Interviewer: A tyrosine on one strand of PemK, a growth inhibitor from Arcobacteraceae, sits amid the starting binder's contacts. How does the minibinder meet it and its neighbours?

The PemK target sequence is MNILQYNIYTFNSENSEEMIYAVVLSPNEMNEVLKTVIVAPLCNQCDITPTTFLIDDITRVRLDQITTIEKINVDNYIAKINDSQIQKIKNTLDEMLIK

The starting binder sequence is SSAREFLNLMINMFIKGIKEGIGADEAIRRLESLLKQMERMGLVDEDYRELQQILRELEEYAANNDPEDTESPELKAILAKAKAVLERVRARLQ

Co-folded model of the target and the binder:
């Protein structure tokens, strides 16, 4: 499965039988060559903060919980996020990490 | 369970995509993933088989039409059938 930036996938968790879901943040050039991808986890009931916000009516992205997952753990594709959602993620990452 | 939660999430996102306008290629990708999740959960029933048939209809549509066009009445008719089946599956997950 090709793993694409700003697509949402489920991932197998090494530490539990539960799967997690996350949006891929790493650029496709890295996703193609590295064993890992950089992701932000999604959640439905986590607290809203400047770095954790809604990307749809119920789903929240946790940009303060960015992590690296091995590509072998990718399970299934869910959806891709739209340009407005991507821009909000980019603006937040810029504020968190670049400025 | 997390399997049930993920299927419900996939259904909700797919129905939302249908309402907002989704092309045949993206619909095919989501339906393939959704069928894989249903199969994993042992939900290989009449609704599963209907969704498989709808997948074949989407694939045939995409072979003969612009797969990124979101406004075709033919595409919308196929997606309406998918939405109806997805709503039935979602209701059973409650």
């Amino acid at each position: 499965m090709n793993i694409l930036q700003y697509n949402i996938y489920t991932f197998n968790s090494e530490n539990s039988e539960e799967m997690i879901y996350a949006v891929v943040l790493s650029p496709n050039e890295m996703n193609e060559v590295l064993k890992t991808v950089i992701v932000a986890p999604l959640c439905n009931q986590c607290d809203i903060t400047p770095t954790t916000f809604l990307i749809d009516d119920i789903t929240r992205v946790r940009l303060d919980q960015i992590t690296t997952i091995e590509k072998i753990n990718v399970d299934n594709y869910i959806a891709k996020i739209n340009d407005s959602q991507i821009q909000k993620i980019k603006n937040t990452l810029d504020e968190m990490l670049i400025k | 369970s997390s399997a049930r939660e993920f299927l419900n999430l996939m259904i909700n996102m797919f129905i939302k995509g249908i309402k907002e306008g989704i092309g045949a290629d993206e619909a095919i990708r989501r339906l393939e993933s959704l069928l894989k999740q249903m199969e994993r959960m042992g939900l290989v029933d009449e609704d599963y088989r209907e969704l498989q048939q709808i997948l074949r209809e989407l694939e045939e549509y995409a072979a003969n039409n612009d797969p990124e066009d979101t406004e075709s009445p033919e595409l919308k008719a196929i997606l309406a059938k998918a939405k109806a089946v997805l709503e039935r599956v979602r209701a059973r997950l409650q």

Designer: That is the target's Y77. The binder's second helix hydrogen-bonds to it and to N76, and forms a salt bridge with D75. The first helix rests on the target's T10, M19, Y21 and I78. Structures and binding effects here are all computed from a model's view of the interface, not measured. Each mutant is compared with the template, the best design so far.

Interviewer: What does K to R at position 36, in the binder's second helix, do?

Designer: Expected affinity is essentially unchanged. Lysine hydrogen-bonds to the backbone of the target's D75, and arginine to N76 instead, apparently an even trade. The template stays.

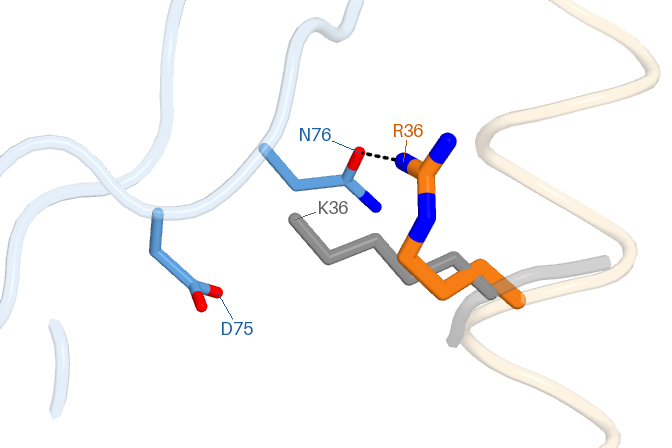
K to R at position 36 near the target's D75 and N76, with the old side chain gray, the new one orange and target residues blue. Dashes in these pictures mark polar contacts in a single prediction; the description keeps to bonds found in a majority of the models.

Interviewer: And L to Q at position 9 with R to P at position 29?

Designer: The pair is expected to reduce affinity sharply. Leucine lies against the target's Y21 and I78, and arginine bonds to N7 and Y77, but the mutant has no reliable placement. Proline may disrupt the second helix, though the mutations can't be judged separately.

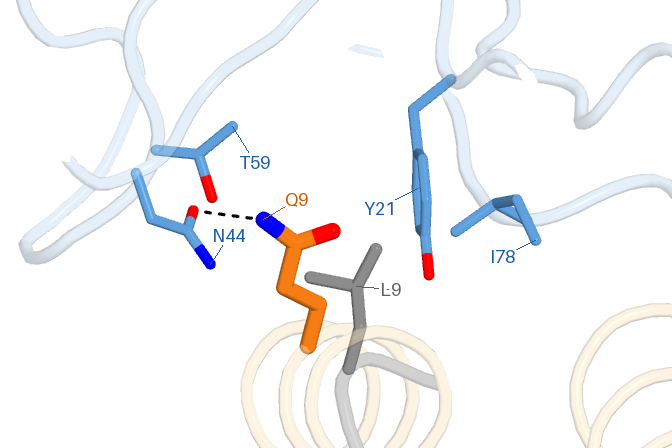
L to Q at position 9, with the target's Y21, N44, T59 and I78.

Interviewer: What about N to R at position 12, in the first helix?

Designer: This is expected to enhance affinity greatly, and it becomes the template. Asparagine has no lasting contact. Arginine forms a salt bridge with the target's D56, leans on I58 and hydrogen-bonds to T59, so its length and charge probably recruit a new patch. The binder's E5 also gains a bond to N44.

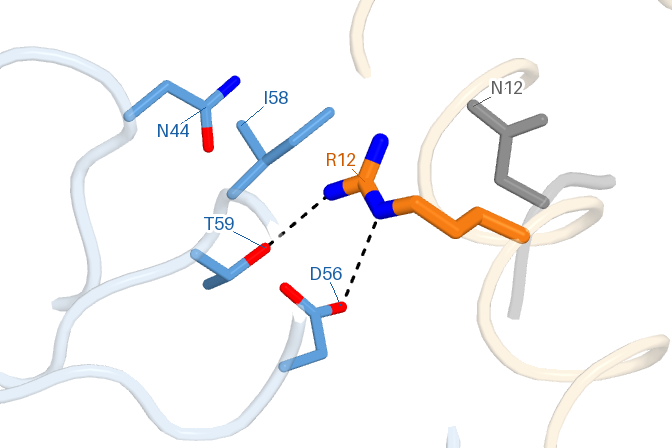
N to R at position 12, with the target's N44, D56, I58 and T59.

Interviewer: In the same helix, F to V at position 6 with L to S at position 9?

Designer: Together they are expected to enhance affinity, and both enter the template. Valine keeps only the target's T10 among phenylalanine's partners, while serine gives up I78 and hydrogen-bonds to Y21. The binder's S1 now bonds to E18 and M19, and its M13 reaches T59, though E5 loses N44. Smaller side chains may let the helix settle differently.

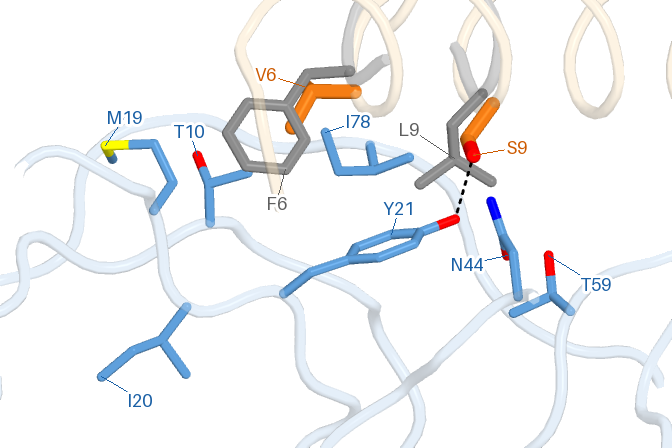
F to V at position 6 and L to S at position 9, with target residues including T10, M19 and Y21.

Interviewer: How about V to E at position 6 with D to N at position 45?

Designer: I expect reduced affinity, so neither is kept. Glutamate hydrogen-bonds to the target's T10 but sits near D75, which may repel it. The binder's S1 and S9 lose their hydrogen bonds too. Position 45, in a loop, stays out of steady contact.

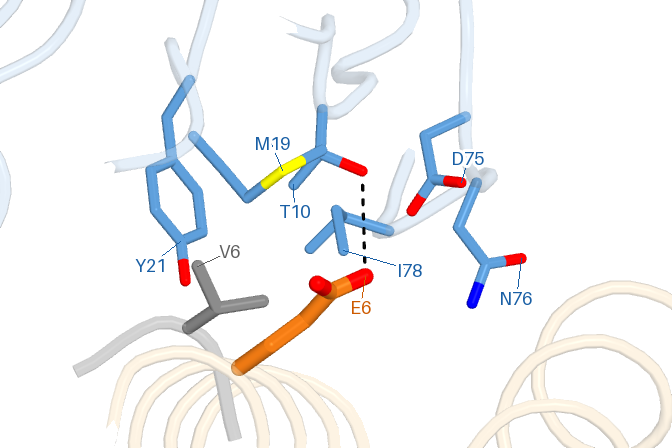
V to E at position 6, with target residues including T10 and D75.

Interviewer: Suppose S to L at position 9 comes with R to N at position 12?

Designer: Restoring these starting residues is expected to reduce affinity. Leucine touches the target's Y21, T59 and I78, but asparagine only grazes I58. Given arginine's earlier gain, losing its bonds to D56 and T59 is the likelier cause.

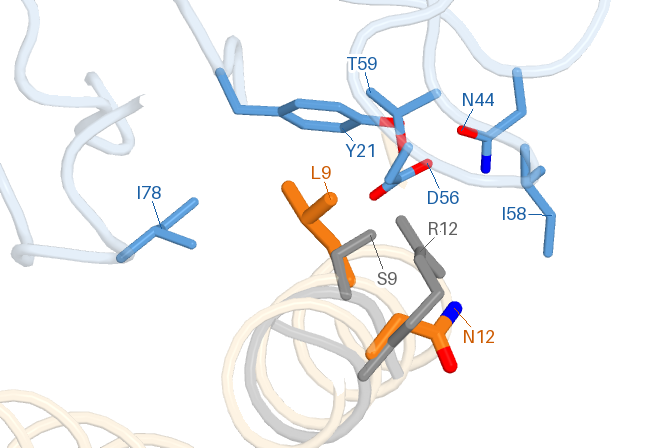
S to L at position 9 and R to N at position 12, with target residues including Y21, D56 and T59.

Interviewer: What happens with R to L at position 29, in the second helix?

Designer: Affinity is expected to hold steady, and the template stays. Leucine loses arginine's hydrogen bonds to the target's N7 and Y9 but still rests on Y77. Those bonds seem dispensable, at least with leucine there.

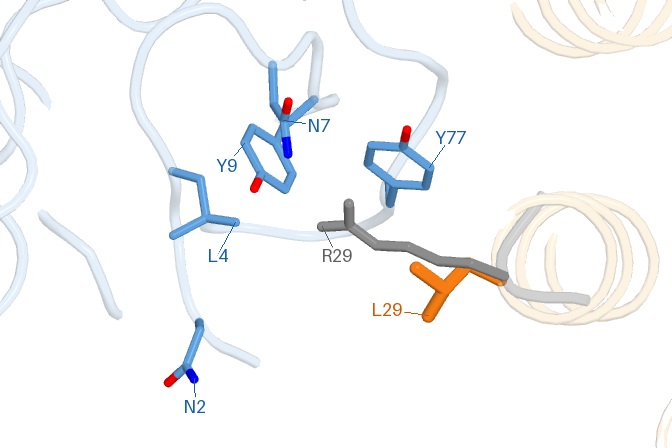
R to L at position 29, with target residues including N7, Y9 and Y77.

Interviewer: And R to Y at position 12 with S to L at position 33?

Designer: A large reduction in affinity is expected. Tyrosine lies along the target's D56, D57 and I58 and bonds to D57, but cannot form a salt bridge. Leucine touches N76 without serine's hydrogen bonds to N76 and the Y77 backbone. The binder shifts, perhaps because both helices lose polar anchors.

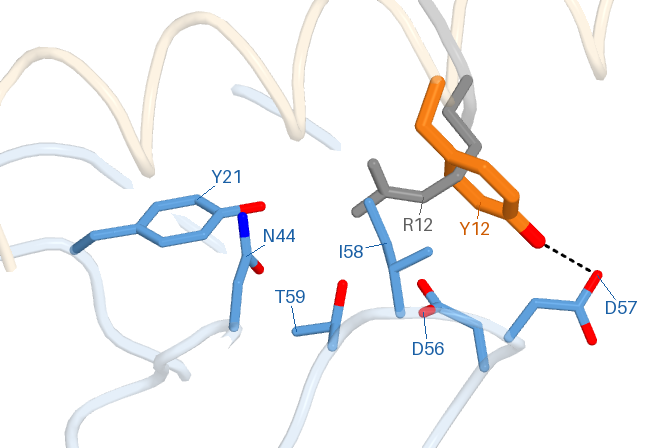
R to Y at position 12, with target residues including D56, D57 and I58.

Interviewer: What of S to G at position 2 with R to A at position 30?

Designer: They are expected to reduce affinity substantially. Arginine rests on the target's A79, whereas alanine only brushes Y77. Glycine loses a faint touch on E18, and the binder's S1 lets go of E18 and M19. Either a floppier terminus or lost packing could be responsible.

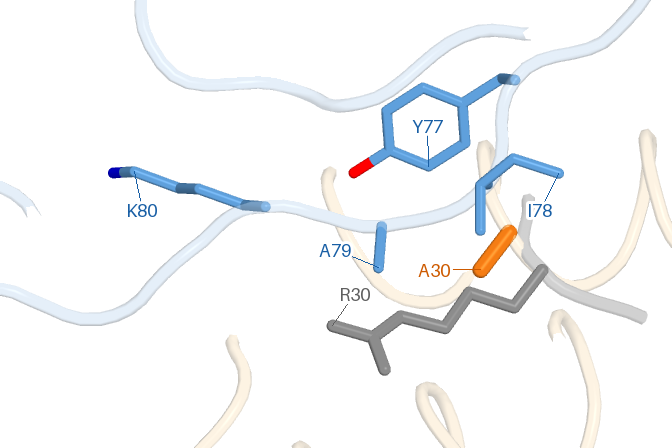
R to A at position 30, with the target's Y77, I78, A79 and K80.

Interviewer: How does R to F at position 12 fare with E to Y at position 26?

Designer: Expected affinity falls. Phenylalanine covers the target's D56, D57 and I58 without arginine's salt bridge or T59 bond. Tyrosine stays against Y77 but trades glutamate's hydrogen bond there for one to the K80 backbone. I suspect a ring is a poor substitute for positive charge beside those aspartates.

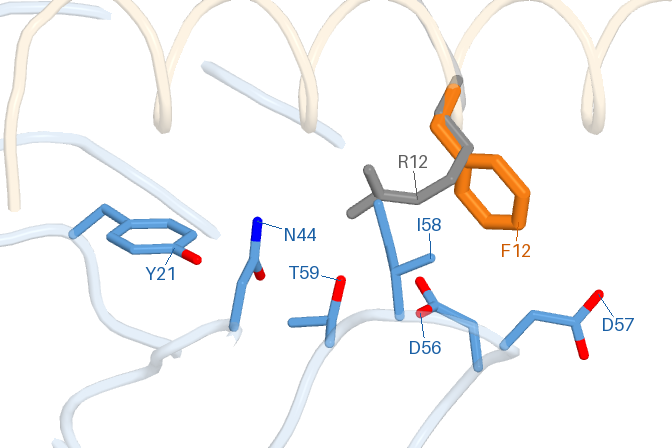
R to F at position 12, with target residues including D56, D57, I58 and T59.

Interviewer: And T to V at position 70, in a binder loop?

Designer: No real change in affinity is expected, so threonine stays. Neither residue makes steady contact with the target.

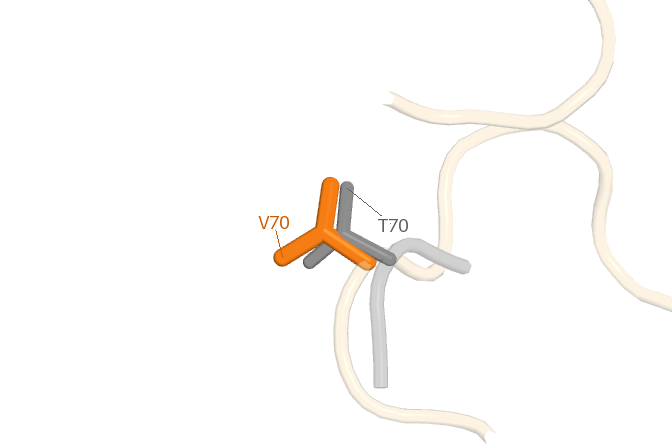
T to V at position 70, with no target residue close enough to draw.

Interviewer: What about K to E at position 36?

Designer: That mutation is expected to reduce affinity. Lysine's bond to the target's D75 backbone disappears, glutamate hardly reaches N76, and the binder's S1 loses its bonds, despite new ones elsewhere. Since arginine is tolerated here, negative charge near D75 is a plausible cause.

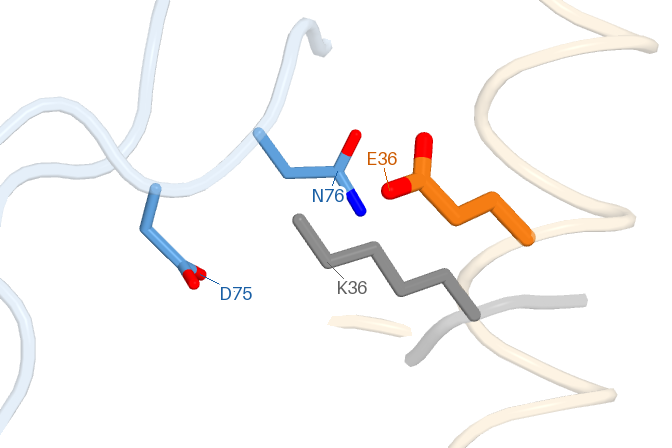
K to E at position 36, with the target's D75 and N76.

Interviewer: Take S to K at position 2 with R to V at position 29. What follows?

Designer: Affinity is expected to drop steeply. Lysine reaches the target's E17 and I20, while the binder's S1 loses E18 and M19. Valine keeps the Y77 contact without arginine's hydrogen bonds, as the tolerated leucine does, so those bonds alone hardly explain it. The rearranged terminus or valine's low helix preference might.

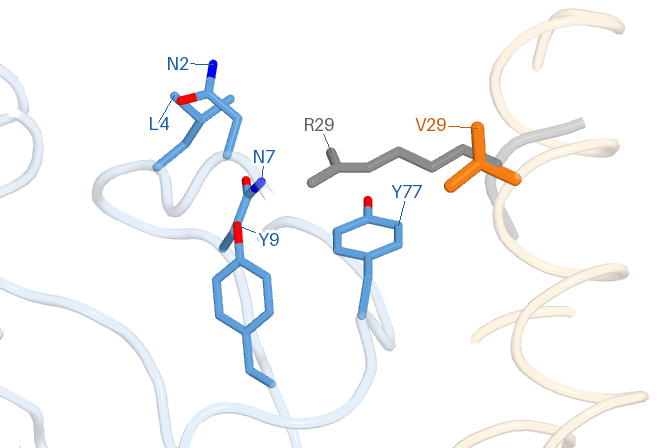
R to V at position 29, with target residues including N7, Y9 and Y77.

Interviewer: And R to H at position 29 with S to A at position 33?

Designer: This mutant is expected to reduce affinity. Histidine keeps only the contact with the target's Y77. Alanine retains the backbone bond to N76 but lacks the hydroxyl that bonds to N76 and the Y77 backbone. Since position 29 can spare its bonds, the missing hydroxyl is my suspect.

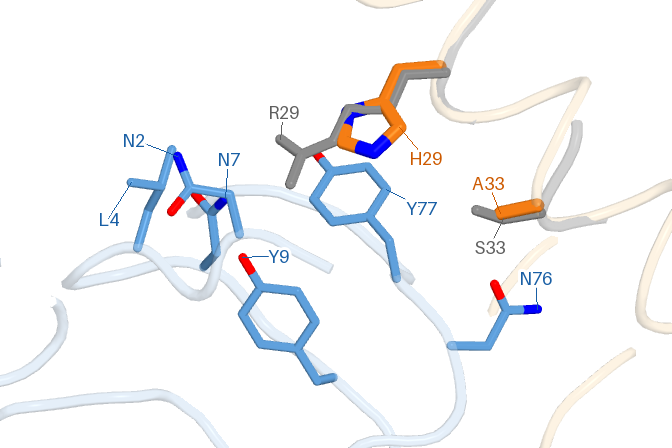
R to H at position 29 and S to A at position 33, with target residues including N76 and Y77.

Interviewer: In the first helix, M to R at position 10 with K to S at position 16?

Designer: Expected affinity is much reduced. Arginine touches the target's I78 as methionine does, but brings charge to a nonpolar spot. Serine loses lysine's glancing contacts with I55, D56 and N82. The binder's V6, M13 and R29 also lose contacts, so the cost may be spread widely.

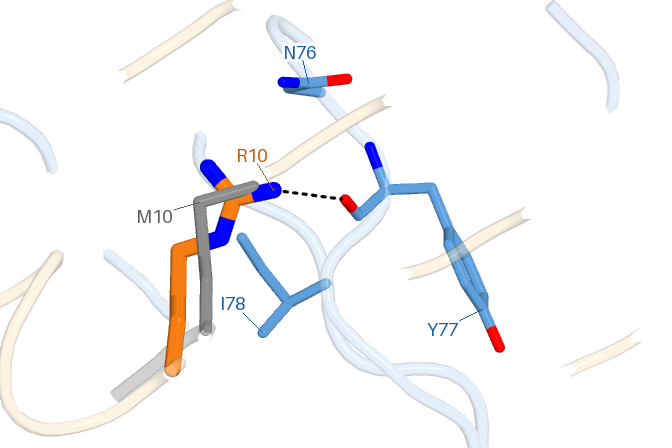
M to R at position 10, with the target's N76, Y77 and I78.

Interviewer: What about V to P at position 6 with K to R at position 36?

Designer: The combination is expected to reduce affinity. Proline still touches the target's T10, and arginine again trades D75 for N76, a neutral swap on the starting design. That points toward proline, which may distort the first helix; the binder's S1 loses its backbone bond to M19.

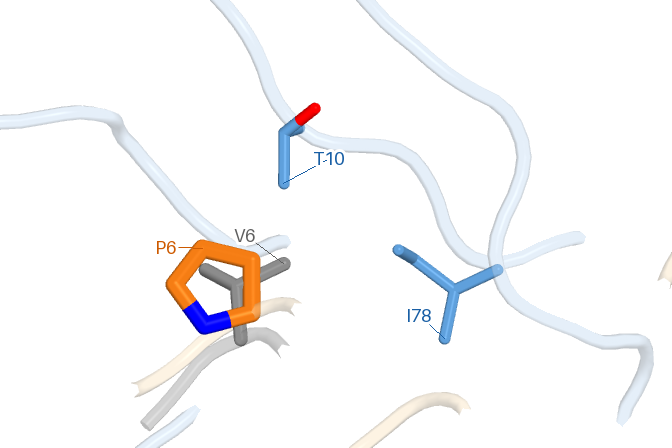
V to P at position 6, with the target's T10 and I78.

Interviewer: And M to L at position 13 with E to S at position 26?

Designer: Reduced affinity is expected. Leucine keeps the target's A79 but exchanges I8 and T59 for D56. Serine seems too short to replace glutamate against Y77 and K80. Either loss could matter, and the template stays.

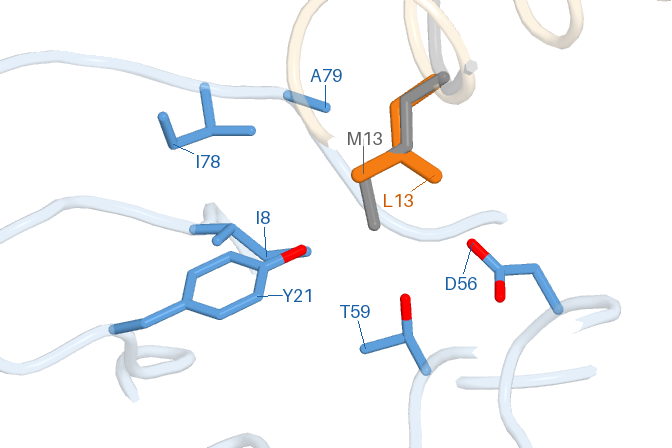
M to L at position 13, with target residues including I8, D56, T59 and A79.

Interviewer: How about S to N at position 2 with S to F at position 9?

Designer: These are expected to enhance affinity, and both are kept. Serine at position 9 meets only the target's Y21, whereas phenylalanine nestles among I8, Y21, L42, I55, T59 and I78. Asparagine lies against E18 and bonds to the M19 backbone as the binder's S1 lets go, and its E5 now bonds to Y21. Filling that largely hydrophobic pocket probably helps, though neither mutation appears alone.

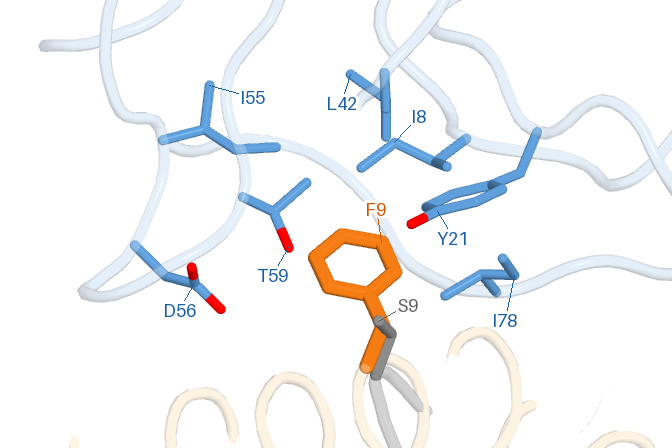
S to F at position 9, with target residues including I8, Y21, L42, I55 and I78.

Interviewer: Which design comes out best?

Designer: That last mutant, with N2, V6, F9 and R12 as its differences from the start. Its modelled interface is confident, and its expected affinity is far higher than the starting binder's.

Its sequence is SNAREVLNFMIRMFIKGIKEGIGADEAIRRLESLLKQMERMGLVDEDYRELQQILRELEEYAANNDPEDTESPELKAILAKAKAVLERVRARLQ

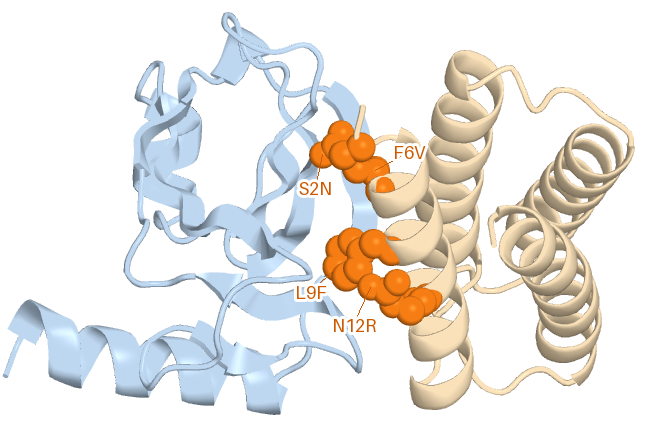
The final complex, with the target pale blue, the binder pale orange and side chains that differ from the start as orange spheres.

Interviewer: So what does this target want from a binder?

Designer: The predictions most clearly favor arginine at binder position 12, facing the target's D56, I58 and T59. With less certainty, because the mutations come in pairs, they favor phenylalanine at 9 in the pocket beside Y21, valine at 6, asparagine at 2, and methionines at 10 and 13 against I78 and A79.

On the second helix, they favor keeping E26 and R30 around the target's Y77, a small hydrogen-bonding side chain at 33 for N76, and positive charge at 36 near D75, which the binder's R40 also engages. Position 29 accepts arginine or leucine against Y77. They argue against acidic residues near D75, and more tentatively against aromatic rings at 12, charge at 10 and proline in either interface helix.